The target is a DUF234 domain-containing protein from Euryarchaeota, or possibly just one domain of it. The site we are looking at is mostly helical, with aromatic and aliphatic side chains alongside several glutamates.

The target's sequence: MQDNFFRFWFAFIYRNYGAIEIDPEMGTELILKDLNTYFGKTFENVAEEFLINLNKKGMLPFKFTEIGRWWDKGEEIDLIAFNKATGEALFCEVKWKDLRQRGTEQITEKLKEKAVRVKGKWKSHYCLVAKSIEGKKELGFPAFDLENMEQAFFK

We start from a three-helix minibinder of 65 residues: MSSSSGSSLEIMFRLQARRAGVPELPPFRRFARALERGDPDALADLADEVADELERQERRRRRRR

Co-folded model of the target and the binder:
């Protein structure tokens, strides 16, 4: 048994143990809230590894040579990947959410708006990563969900 | 009625375990499934199991001293 990892996950149960005893449904809701907050932070790391995996396999619109998070003057893009030799950039938003059609459209509009602010003259490519994505076939650019990641890492 | 191996929580749990370089263990699956189904009695049972195991491990540590 992996003690540190085991303790980490069960800490969400233990931290809410009193609530579980008083009202098991409320305790469940508190645990889910804590987990979703944690996954909201760590899902970006998972998405980065996934994009690196796709890059190695040539499954993106171009091969990037750099990838990282981007922050400038209160704006942030979850992941940006570059190839300075070709002048291409991939702008990616990562959300630990189930995206419905309207949500998919809103995140896409915001991503394209933010991408204009990134310095340099780039041929722009876009990407979404989320738990699930409605309307991804209509986007005109790649979008990936948890099932795509599961297949990429666990076949 | 998907043929996929699990829920969003179960898949993310597996992805996190992979990133950490640790094996997925049976209690992790019980935990993920209880949360996914909204089964608070199963969560309470898991909480008791974790508390008992942590207490047992602390007793072992103290006896070695």

Every structure here is computed, and so is every rise or fall in binding; none has been checked by measurement. Each mutant is built on the best design so far, which I call the reference. Substitutions are always in the binder, and the residues they touch belong to the target.

We begin with F13M/L15R/R61L. The binder's Phe13 rests on Trp9, Leu15 lies against Val46, Met149, Phe153 and Phe154, and Arg61 sits near the like-charged Arg7. Basically, these substitutions push predicted binding sharply downward. The mutant has no reliable placement on the target. A charge in Leu15's greasy surroundings may be costly, but the substitutions cannot be separated.

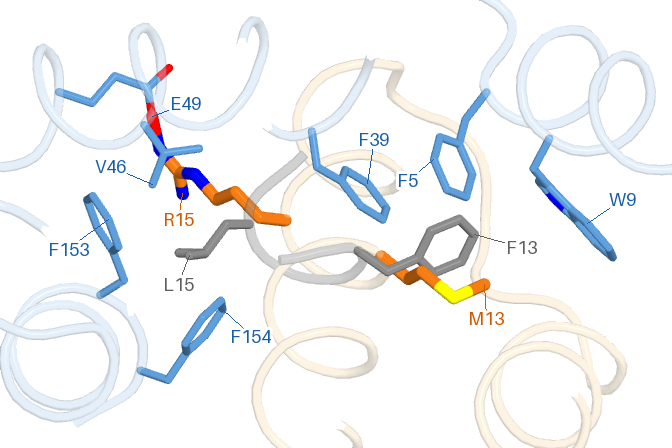
L15R and F13M near the target's Trp9, Val46, Phe153 and Phe154, with old side chains gray, new ones orange and target residues blue. Dashes in these pictures mark polar contacts in a single prediction; the description keeps to bonds found in a majority of the models.

Now take A47M/E58Y, in the third helix. Ala47 touches Tyr17, while Glu58 has no steady partner. Predicted affinity turns out much higher, and this becomes the reference. Met47 reaches the target's Ile13, Asn16, Tyr17, Ile20 and Ile31, and Tyr58 lies against Phe6 and Phe10. Both plausibly cover exposed hydrophobic surface, though this mutant cannot apportion the credit.

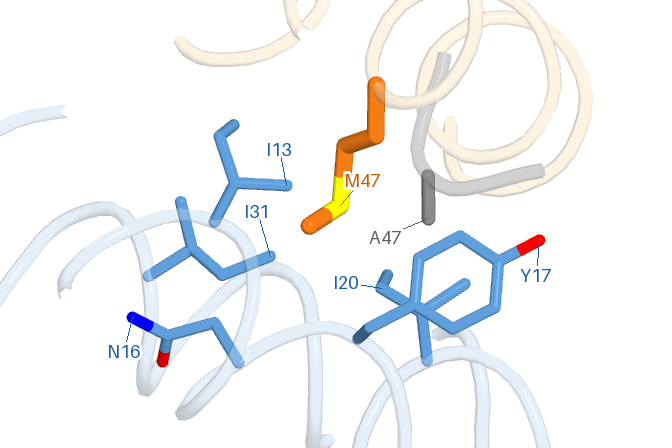
A47M among the target's Ile13, Asn16, Tyr17, Ile20 and Ile31.

Y58F removes the hydroxyl from that ring on Phe6 and Phe10. Modelled binding remains comparable, so we keep tyrosine. Phe58 has the same partners, suggesting that the hydroxyl adds little.

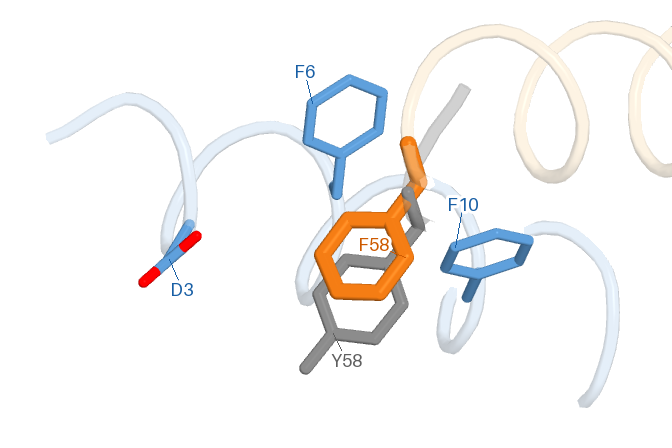
Y58F beside the target's Asp3, Phe6 and Phe10.

Next comes L25E/E55R, where the binder's loop residue Leu25 touches Phe5 and Glu55 touches Phe10. The computed outcome is a decline in binding. Arg55 still meets Phe10, but Glu25 finds no lasting contact, so losing leucine's cover over Phe5 may be the cost.

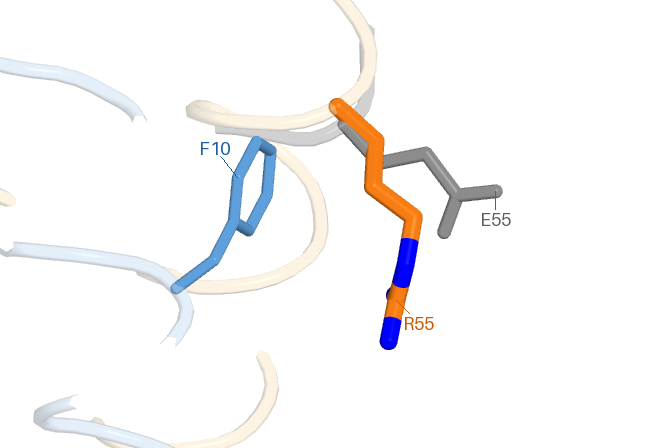
E55R beside the target's Phe10.

A17M lengthens a first-helix alanine that rests on Phe5. Basically, it moves predicted binding nowhere, and the reference stands. Met17 also touches Phe5, and apparently the extra length fits without adding much.

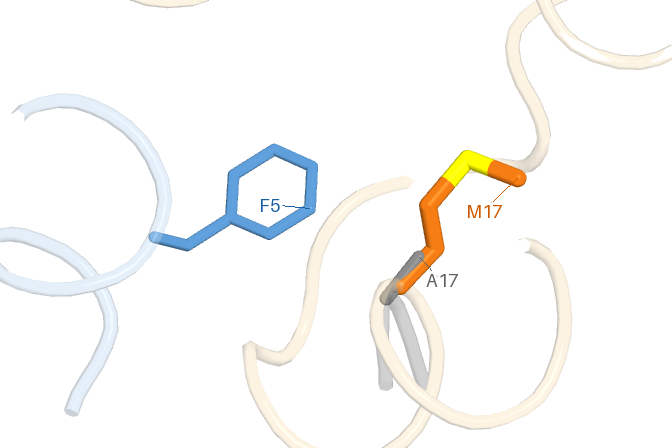
A17M beside the target's Phe5.

That substitution returns in L15Y/A17M/P40A. Leu15 sits in the patch around Val46 and Phe153, Ala17 on Phe5, and Pro40 against Pro24 and Glu25. Expected affinity turns out higher, and we carry all three forward. Tyr15 keeps Val46 and Phe153 and hydrogen-bonds to Glu49, while Met17 and Ala40 keep their predecessors' partners. A ring with a polar tip seems suited to a greasy patch with an acidic edge, although tyrosine is never tried alone.

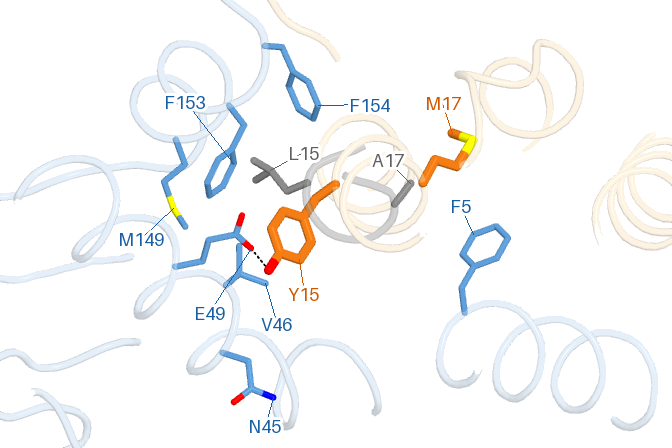
L15Y and A17M with the target's Phe5, Val46, Glu49 and Phe153.

With M17R, we put a charge in place of the methionine on Phe5. Modelled binding deteriorates severely, and no trustworthy complex emerges. Since alanine and methionine both fit, this spot probably accepts a range of sizes but not a buried charge.

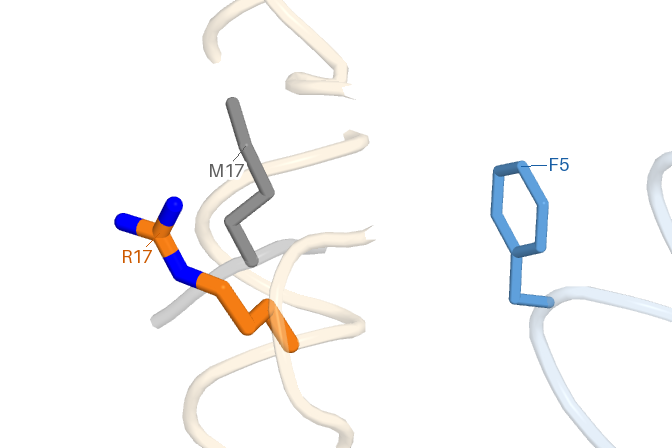
M17R beside the target's Phe5.

Consider M12A, which shortens a side chain lodged among Phe39, Phe43 and Trp96. The predicted result is a steep decline in binding. Ala12 still touches Phe39 and Trp96 but misses Phe43, probably leaving a hollow that the flexible methionine filled.

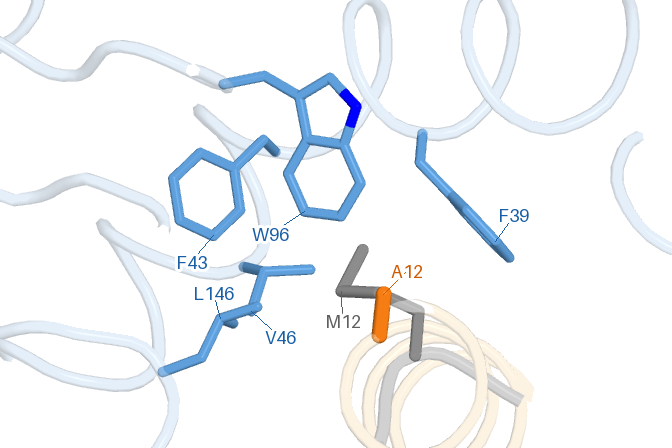
M12A among the target's Phe39, Phe43, Val46, Trp96 and Leu146.

In S8F/A20P, the binder's Ser8 only grazes Trp96, Lys131 and Leu146, and Ala20 rests on Phe5. Basically, the pair drives computed binding far downward. There is no dependable structure to inspect. Phenylalanine might crowd its neighbours, or proline might disturb the first helix.

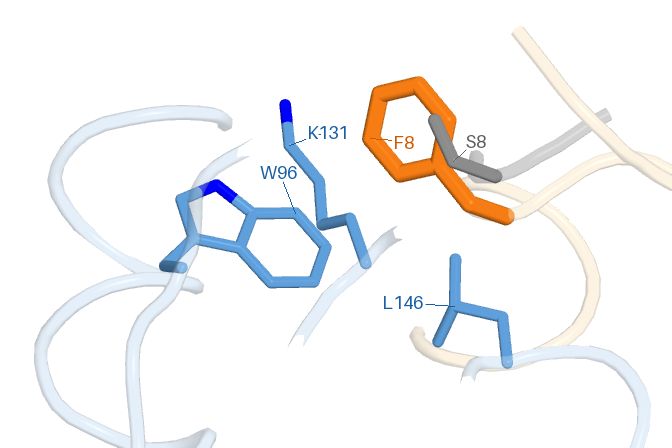
S8F near the target's Trp96, Lys131 and Leu146.

R18K/F31P/D48S touches every helix. Arg18 forms a salt bridge with Glu49, hydrogen-bonds to the backbone of Phe153, and leans on Phe153 and Phe154. Phe31 meets the target's Trp9, Phe12 and Ile31, and Asp48 hydrogen-bonds to Tyr17. Predicted affinity turns out much lower. Lys18 retains only Phe154, while Pro31 and Ser48 have no steady partners. Any of these losses could matter, as could a proline within the second helix.

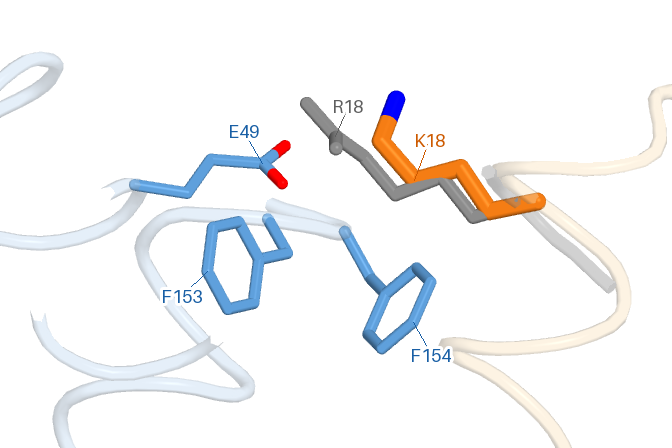
R18K beside the target's Glu49, Phe153 and Phe154.

Now F31Q/L54A/Q57L. Phe31 has the partners we just saw, Leu54 nestles among Phe5, Phe6, Trp9 and Phe10, and Gln57 touches Phe6. Binding in the model deteriorates greatly. Gln31 trades its packing for a hydrogen bond to Trp9, Ala54 keeps only Phe6 and Trp9, and Leu57 stays on Phe6. The likely trouble is lost hydrophobic bulk against these rings.

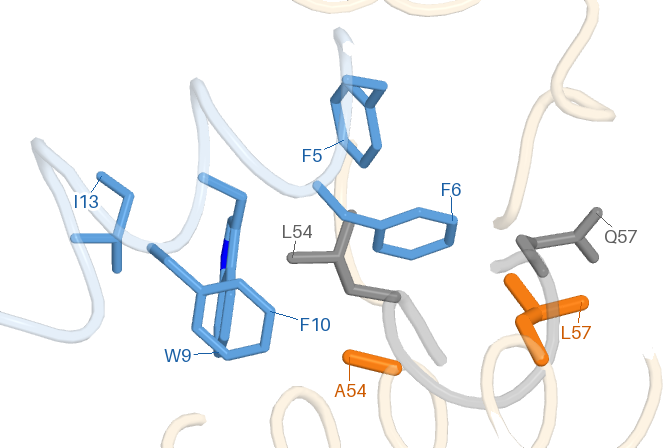
L54A and Q57L near the target's Phe5, Phe6, Trp9 and Phe10.

I11Y enlarges a residue lying against Leu146 and Glu150. The expected outcome is a decline in binding. Tyr11 adds Val46, Met149 and Phe154, but the binder's Tyr15 loses Phe153 and its Arg18 loses the bridge to Glu49. The ring may gain its contacts by displacing useful neighbours.

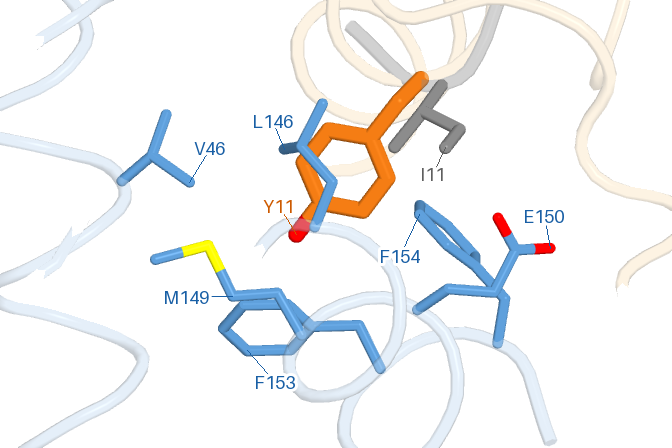
I11Y among the target's Val46, Leu146, Met149, Glu150 and Phe154.

F13V shrinks a ring that touches the target's Trp9, Leu35 and Phe39. Basically, it pushes predicted binding upward, giving us a new reference. Val13 keeps Trp9 and Phe39, and the binder's Leu35 picks up the target's Thr28 and Leu35. Perhaps the smaller residue lets the second helix settle, though the contacts do not establish that.

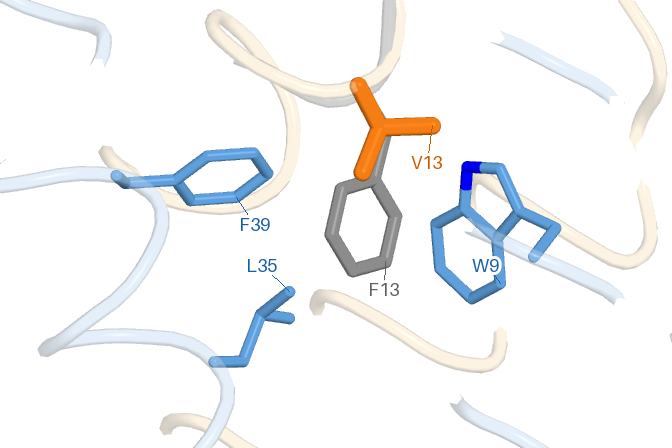
F13V beside the target's Trp9, Leu35 and Phe39.

We turn to R14M/E55D. Arg14 pairs with Glu150 and leans on Phe154, while Glu55 touches Phe10. Computed affinity turns out far lower. Met14 and Asp55 keep the ring contacts, but the salt bridge is gone, making it a natural suspect.

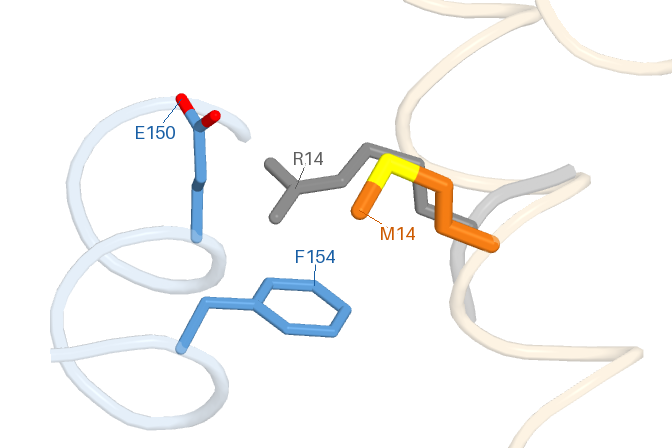
R14M beside the target's Glu150 and Phe154.

In I11L/L43F, Ile11 starts against Leu146 and Glu150, and Leu43 against Ile20 and Thr28. Predicted binding deteriorates. Leu11 adds Phe154, Phe43 of the binder trades Thr28 for Ile31, and the binder's Arg18 loses its hydrogen bond to Phe153. As with tyrosine, changing position 11 may unsettle Arg18, but L43F could equally be responsible.

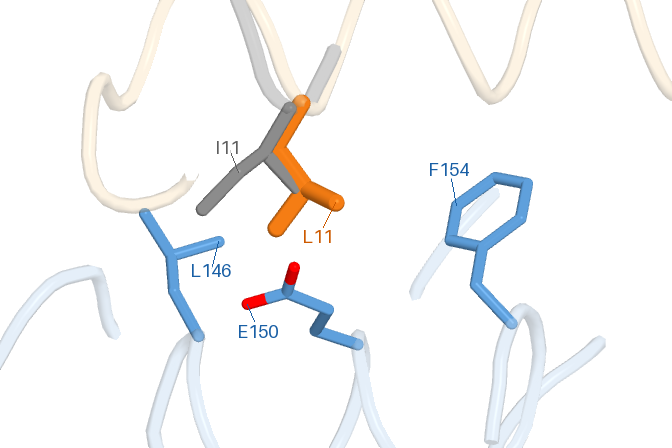
I11L beside the target's Leu146, Glu150 and Phe154.

Then there is G6L/F31W/L35V. The binder's Gly6 has no regular partner, Phe31 rests on Trp9 and Phe12, and Leu35 meets the target's Thr28, Ile31, Leu32 and Leu35. The modelled outcome is a large decline in binding. No credible arrangement is found, so we can only suspect that tryptophan is too bulky or valine too short.

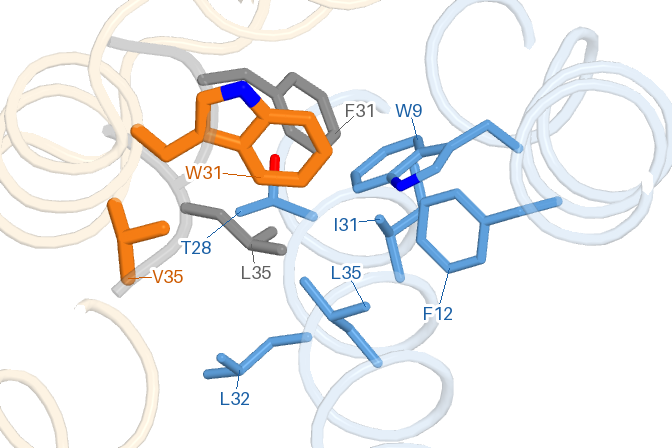
L35V and F31W, laid onto the reference's pose, near the target's Trp9, Phe12, Thr28, Ile31, Leu32 and Leu35.

R14A changes only the arginine that meets Glu150 and Phe154. Basically, it pushes expected binding downward. Ala14 still touches Phe154 but cannot pair with Glu150. Methionine could not either, which supports a role for the charge.

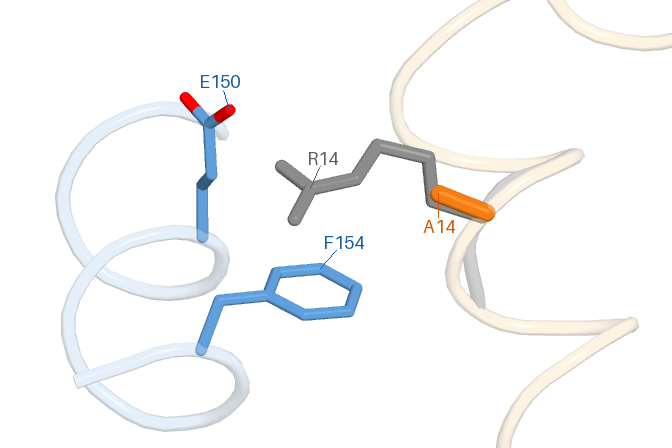
R14A beside the target's Glu150 and Phe154.

M47S replaces the methionine lying across Asn16, Tyr17 and Ile20. Predicted affinity turns out lower. Ser47 just brushes Ile20, and the binder's Val50, Leu54 and Tyr58 each lose a ring contact. This suggests that the long side chain helps seat the third helix.

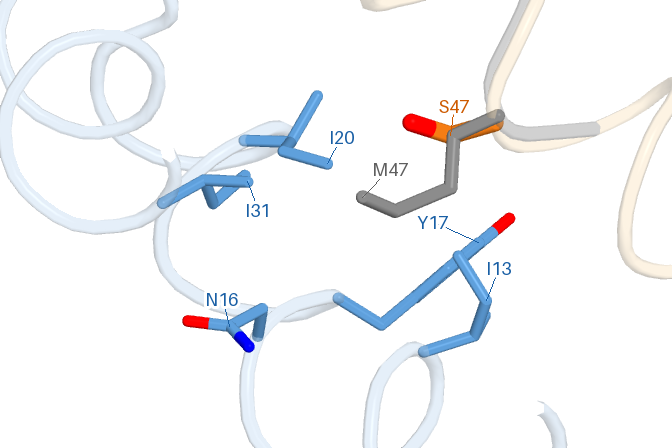
M47S among the target's Ile13, Asn16, Tyr17, Ile20 and Ile31.

The best design overall is therefore the F13V mutant, which carries F13V/L15Y/A17M/P40A/A47M/E58Y. Its interface is modelled with confidence, and it is predicted to bind far better than our starting point.

Its sequence: MSSSSGSSLEIMVRYQMRRAGVPELPPFRRFARALERGDADALADLMDEVADELERQYRRRRRRR

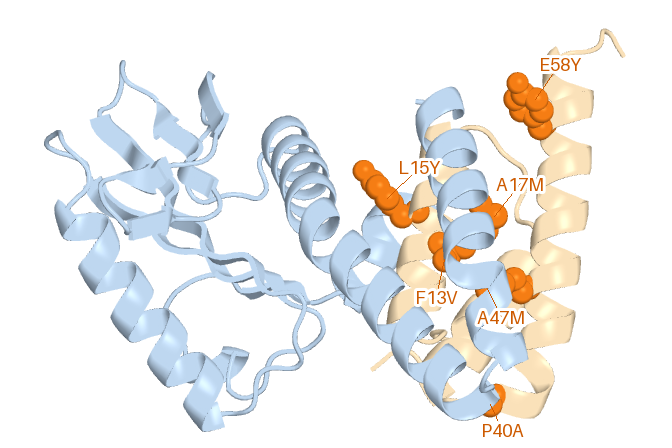
The final complex, with the target pale blue, the binder pale orange and side chains that differ from the start as orange spheres.

So what does this target want? On the binder's first helix, the predictions favor methionine at 12 among Phe39, Phe43 and Trp96, a compact valine at 13, isoleucine at 11, and an uncharged residue at 17 over Phe5. They favor arginine at 14 facing Glu150 and, on evidence from combined substitutions, tyrosine at 15 and arginine at 18 facing Glu49. On the third helix they favor a long hydrophobic residue at 47 and probably an aromatic one at 58, where tyrosine and phenylalanine do about equally well. The binder's Leu25, Phe31, Leu35 and Leu54 look worth keeping, though none is changed alone.

The predictions argue against putting a charge at 17, trimming 12 or 47, removing the charge at 14, and, less certainly, introducing prolines into the helices. Nor do they reward bulk for its own sake: a larger ring at 11 touches more of the target yet fares worse, while a smaller residue at 13 fares better.